Shaping a minibinder for a DSBA-like thioredoxin domain protein

The binder covers a surface of helices, strands and loops on a DSBA-like thioredoxin domain protein from Jeotgalicoccus, where aromatic and aliphatic side chains mix with polar groups and exposed backbone. All structures and binding effects here are computed, and none comes from an experiment.

Target sequence: MDVEVYLDTSCPFCYIGKRNLETALKEFGEDKFNVIYKSFELDNQAEKYPTKSLYETLAMRYNSTEEAVKENNKPLISNAKKIGITLNLDNIVPSNTRDAHRLIKYAAETGHEHDVLEALYYAHFTENKNLADFETLVEIASNNGLDANKTRVMLKDASIYTEEVIADENYAYVLGIQGVPFFIFNKTHALNGARESQHYIDAILQASGDEK

Starting binder, 93 residues: RFFFRFFKFDEKDQEALKKFLEGMSEEEKKRFMRRMKEQAKIYKNFFRSNDDDDDDREFVRAFFARLGIVYAYFNGDEDGSEFVLEVLEILFR

Mutations are always in the binder. Each mutant is built on the best design so far, the incumbent, and compared with it.

Problem. Ala62, in the binder's third helix, rests against target Gly176 and Gln178. What does Ala62Gly do?

Solution. The mutant is predicted to bind more weakly and is dropped. Gly62 only grazes Gln178. Losing the methyl group probably loosens a close fit, and glycine also tends to destabilize helices.

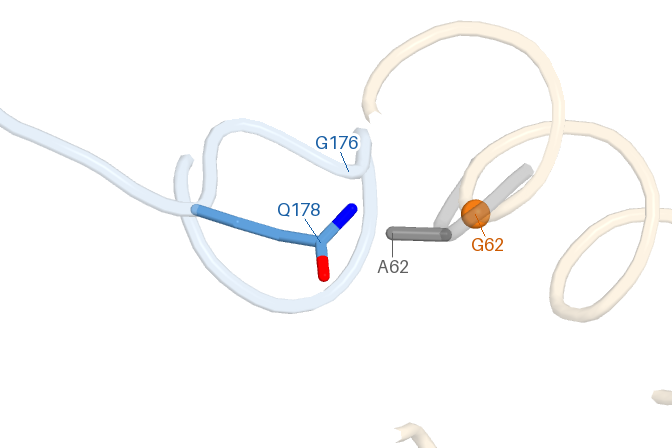
Ala62Gly near target Gly176 and Gln178, with the old side chain gray, the new one orange and target residues blue. The close-ups each come from a single predicted structure, whose polar contacts are dashed; the text counts only contacts that most of the models share.

Problem. Phe59, on the same helix, packs against target Gln178, Phe182 and Asn192. How does Phe59Asp fare?

Solution. It comes out far behind in the prediction, with no reliable binding pose. A short, charged side chain is probably a poor substitute for a ring beside the target's Phe182.

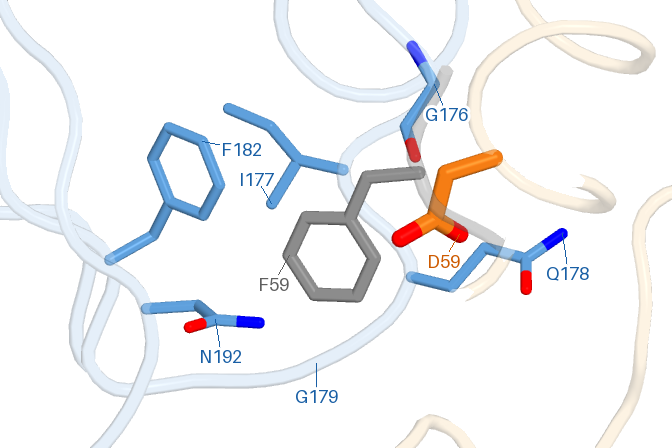
Phe59Asp with target Gln178, Phe182 and Asn192.

Problem. In the binder's N-terminal loop, Phe2 touches target Gly193 and Phe4 touches target Gln178. What follows from Phe2Asn with Phe4Met?

Solution. The pair is predicted to bind more tightly and becomes the incumbent. Asn2 hydrogen-bonds to target Asn192, while Met4 keeps the Gln178 contact. Slimmer side chains may settle better along the target's loops, though neither mutation can be credited alone.

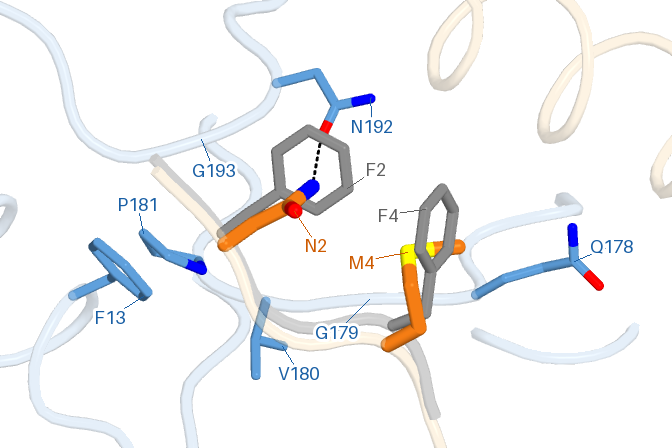
Phe2Asn and Phe4Met near target Gln178, Asn192 and Gly193.

Problem. Gln39, in the second helix, lies against target Leu175. Phe59 now covers target residues 176 to 179, Phe182 and Asn192. What happens with Gln39Met plus Phe59Asp?

Solution. Predicted binding is much weaker. Met39 contacts target Leu175 and Ile184, but Asp59 offers only a hydrogen bond to Asn192 in place of the ring's broad packing. Its earlier showing makes Asp59 the likely cause.

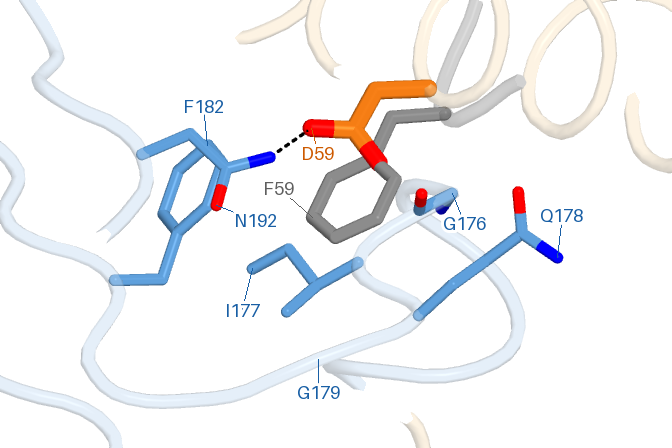
Phe59Asp with target Gly176 through Gly179, Phe182 and Asn192.

Problem. Loop residue Phe6 makes a backbone hydrogen bond with target Leu42 and touches target Arg61. Phe32, in the second helix, meets target Tyr171 and Val174. How do Phe6Arg and Phe32Met compare?

Solution. This mutant comes out ahead in the prediction and takes over as incumbent. Arg6 packs on target Phe40, hydrogen-bonds to the Glu41 backbone and forms a salt bridge with Glu169. Met32 retains both partners. Arginine plausibly suits this acidic neighborhood, but the two contributions are not separated.

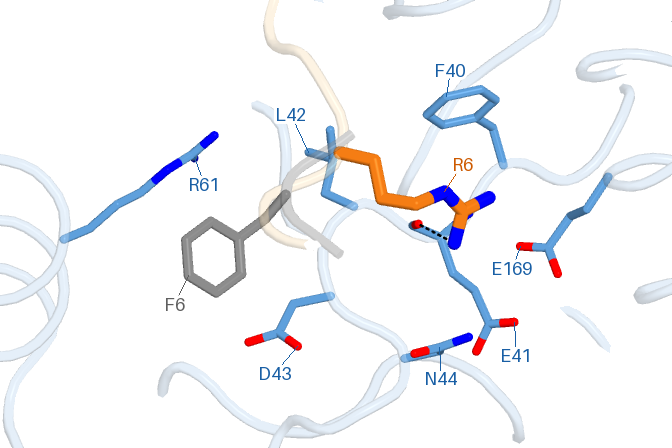
Phe6Arg with target Phe40, Glu41, Arg61 and Glu169.

Problem. Phe46, in the second helix, sits against target Phe182 and Ala190. What is the effect of Phe46Trp?

Solution. The mutant is predicted to bind far more weakly. Trp46 keeps only Ala190, the binder shifts, and its N-terminal loop loses contacts. The larger ring probably does not fit the available space.

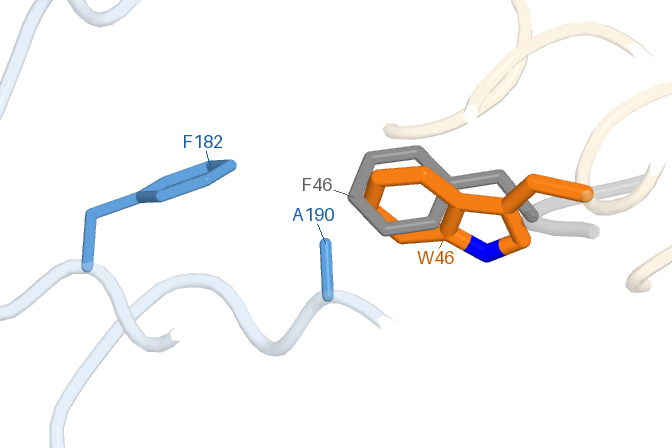
Phe46Trp beside target Phe182 and Ala190.

Problem. Loop residue Phe9 leans on target Tyr173, and Ala16 in the first helix grazes target Asn170. What do Phe9Met and Ala16Ser bring?

Solution. Predicted binding is essentially unchanged, so the incumbent stays. Met9 still meets Tyr173, suggesting that a ring is optional here. Ser16 hydrogen-bonds to Asn170, perhaps merely replacing a bond to water.

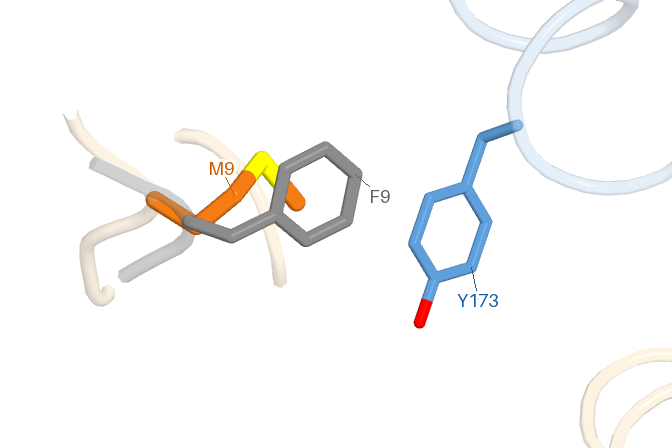
Phe9Met beside target Tyr173.

Problem. Phe9 contacts target Tyr173, while Arg31 in the second helix brushes target Tyr171. What about Phe9Leu with Arg31Pro?

Solution. The pair falls far behind in the prediction. Leu9 finds no lasting partner, Pro31 still only brushes Tyr171, and the binder moves. Proline lacks the backbone NH a helix needs and may distort it, although the lost Tyr173 contact could also matter.

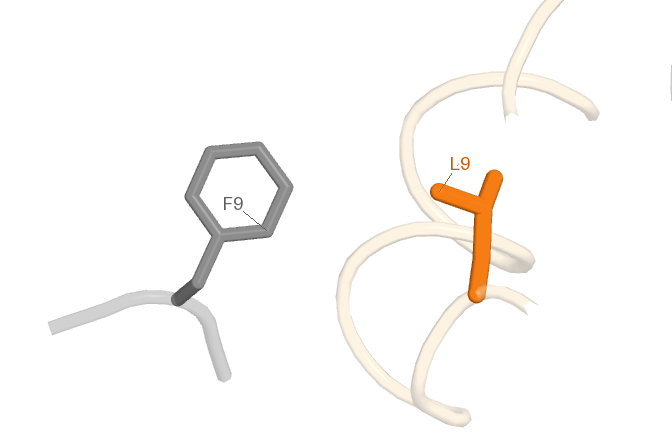
Phe9Leu, with the old binder overlaid on the new pose and no target residue near enough to draw.

Problem. Loop residue Phe7 bonds to the backbone of target Leu42 and packs on target Asp43, Leu58 and Arg61. Arg66, in the third helix, hydrogen-bonds to target Tyr173 and touches it and Val174. How do Phe7Pro and Arg66Ala fare?

Solution. The mutant comes out about level in the prediction and is not kept. Pro7 scarcely reaches Leu42, and Ala66 keeps its packing without the hydrogen bonds. The contacts do not explain why these losses cost so little.

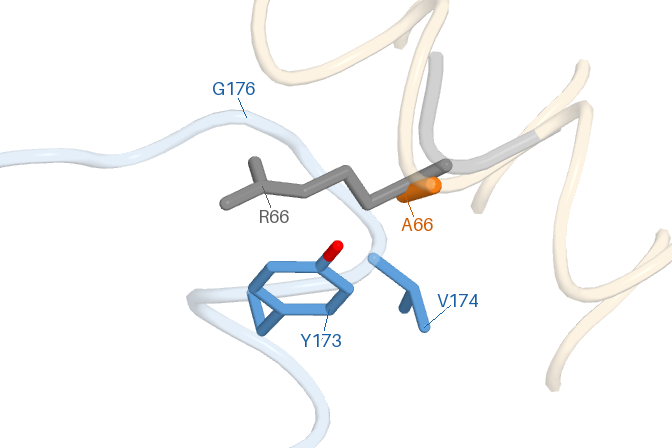
Arg66Ala with target Tyr173, Val174 and Gly176.

Problem. Tyr43, in the second helix, packs on target Leu175 and hydrogen-bonds to its backbone. Asp56, in the third, hydrogen-bonds to target Asn192. What results from Tyr43Phe with Asp56Glu?

Solution. The mutant is predicted to bind much more weakly, and its placement is uncertain. Phenylalanine lacks the bonding hydroxyl, and glutamate moves the carboxylate one carbon farther out. Either could break a precisely placed hydrogen bond.

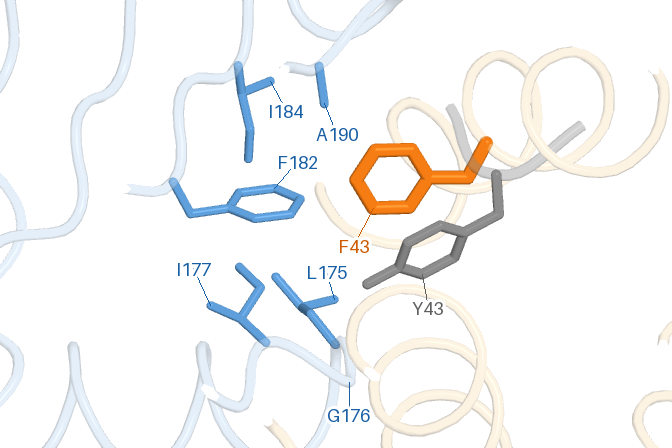
Tyr43Phe overlaid on the earlier pose, near target Leu175, Ile177 and Phe182.

Problem. Loop residue Phe3 lies over target Gly179, Asn192 and Gly193, and Asp56 bonds to that same Asn192. What do Phe3Ile and Asp56Ser do?

Solution. They come out far behind in the prediction, without a dependable pose. Branched isoleucine may lie less flat against glycines, and serine may not reach Asn192. The blame cannot be divided.

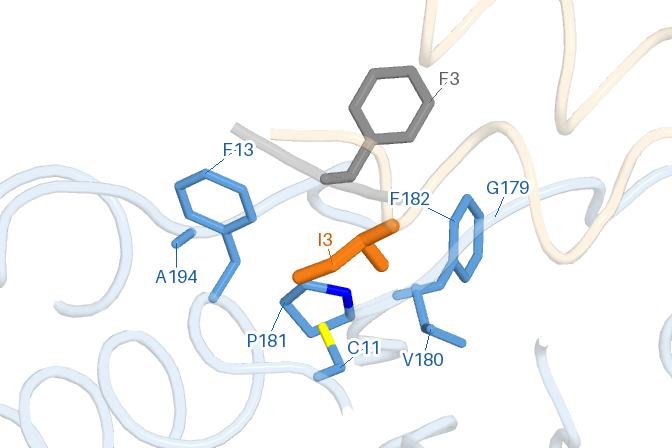
Phe3Ile overlaid on the earlier pose, near target Phe13, Gly179 and Val180.

Problem. Met36, in the second helix, lightly touches target Val174 and Leu175, and Phe63, in the third, packs on Leu175. How does Met36Arg with Phe63Met compare?

Solution. Much weaker binding is predicted. Arg36 has no stable target contact, and Met63 only skims Leu175 and Gly176. This nonpolar patch probably disfavors a nearby charge, the loss of a ring, or both.

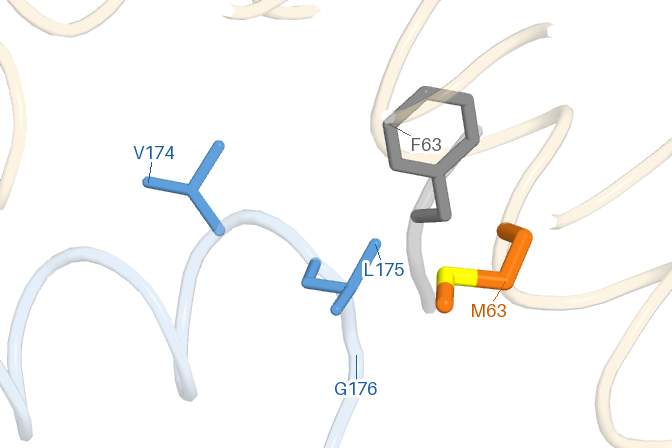
Phe63Met with target Val174, Leu175 and Gly176.

Problem. In the second helix, Tyr43 and Asn45 hydrogen-bond to the backbones of target Leu175 and Thr188, respectively. What happens with Tyr43Asp and Asn45Ser?

Solution. The prediction puts this mutant far behind and yields no trustworthy pose. Both side chains are shorter and may miss their partners, and Asp43 would bring charge into a nonpolar area.

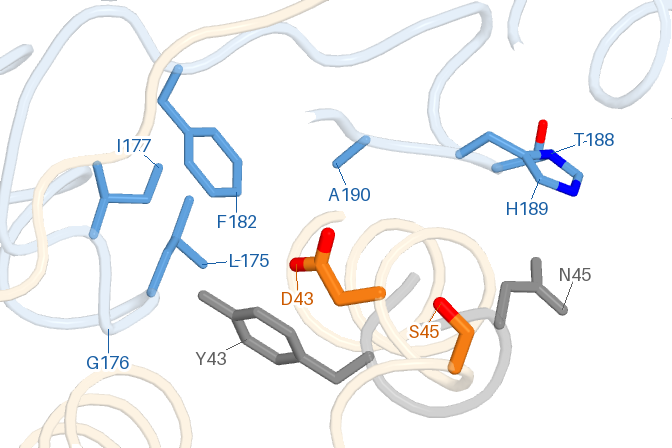
Tyr43Asp and Asn45Ser overlaid on the earlier pose, near target Leu175 and Thr188.

Problem. Arg6 engages target Phe40, Glu41 and Glu169, while Phe63 covers target Leu175. What is the outcome of Arg6Phe with Phe63Val?

Solution. It is predicted to bind far more weakly, with no well-defined pose. Phe6 cannot form a salt bridge, but earlier incumbents carried it. That casts suspicion on Val63, which is small and poorly suited to helices.

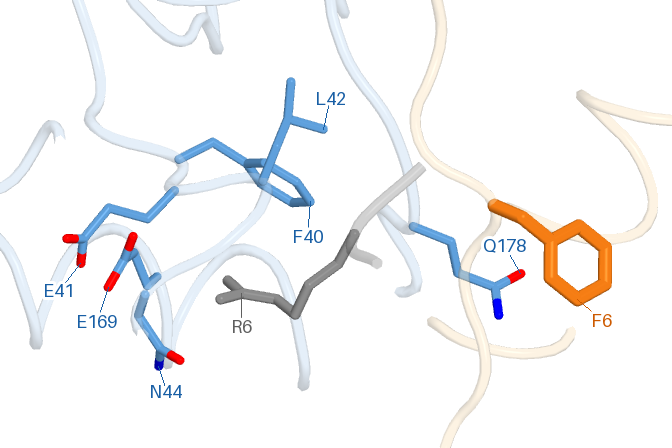
Arg6Phe overlaid on the earlier pose, near target Phe40, Glu41 and Glu169.

Problem. Gln39 lies against target Leu175. How does Gln39Phe fare?

Solution. It comes out far behind in the prediction, with no convincing pose. Methionine could be placed here earlier, so the ring's rigid bulk is a likelier obstacle than lost polarity.

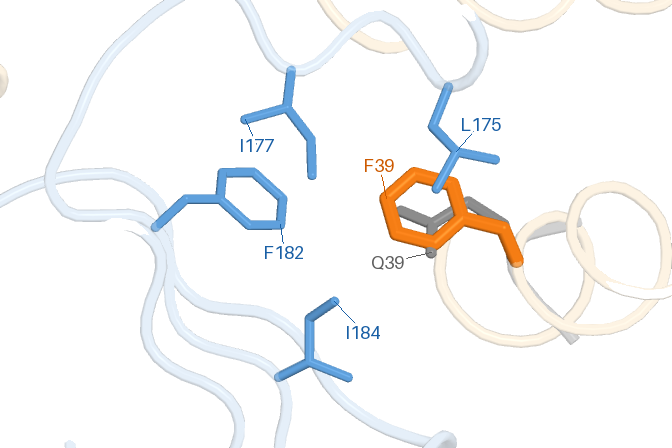
Gln39Phe with target Leu175, Ile177, Phe182 and Ile184.

Problem. Glu58, in the third helix, just grazes target Gln178. What does Glu58Ala do?

Solution. The mutant is predicted to bind more tightly and becomes the incumbent. Ala58 also just grazes Gln178, and the small rearrangements in the binder's N-terminal loop do not explain the gain. Alanine may stabilize the helix or remove an unhelpful charge.

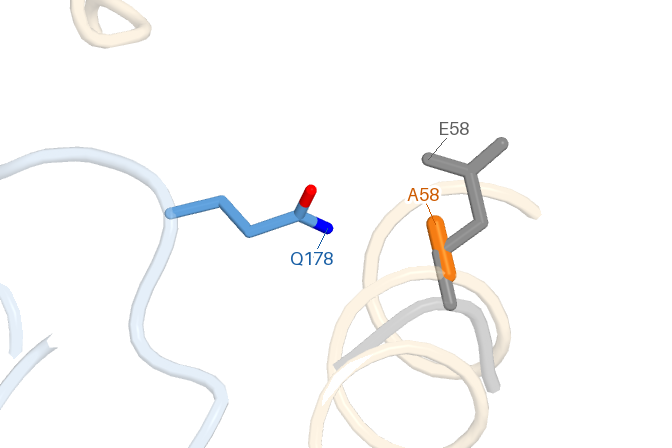
Glu58Ala beside target Gln178.

The best design carries Phe2Asn, Phe4Met, Phe6Arg, Phe32Met and Glu58Ala. It comes out far ahead of the start in the prediction, with a confidently modelled interface.

Final binder: RNFMRRFKFDEKDQEALKKFLEGMSEEEKKRMMRRMKEQAKIYKNFFRSNDDDDDDRAFVRAFFARLGIVYAYFNGDEDGSEFVLEVLEILFR

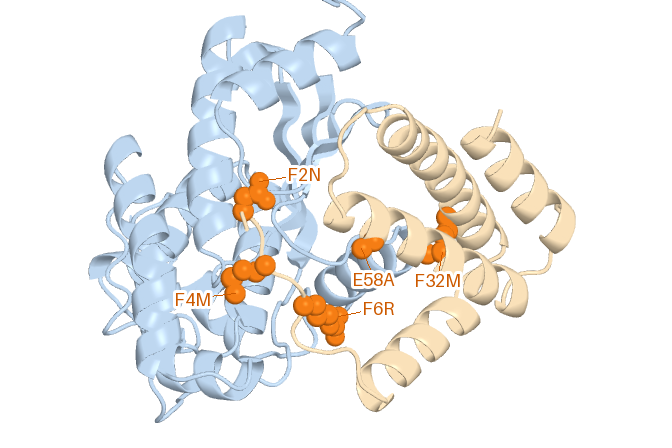
The final complex, with the target pale blue, the binder pale orange and side chains changed from the start as orange spheres.

The predictions favor closely fitted nonpolar packing: binder Phe59 and Phe46 against target Phe182, and Ala62 against target Gly176 and Gln178. Mutations tried only in pairs suggest keeping Phe3, Phe63 on target Leu175, and the hydrogen-bonding Tyr43, Asn45 and Asp56. They also favor Asn2, Met4 and Arg6 in the loop, along with Met32, although Arg6's salt bridge is absent from the final model. Position 58 prefers alanine to glutamate, and positions 7, 9, 16 and 66 appear more tolerant. The predictions argue against aspartate at 59, bulkier side chains at 39 or 46, glycine at 62 and, less certainly, arginine at 36 or proline at 31.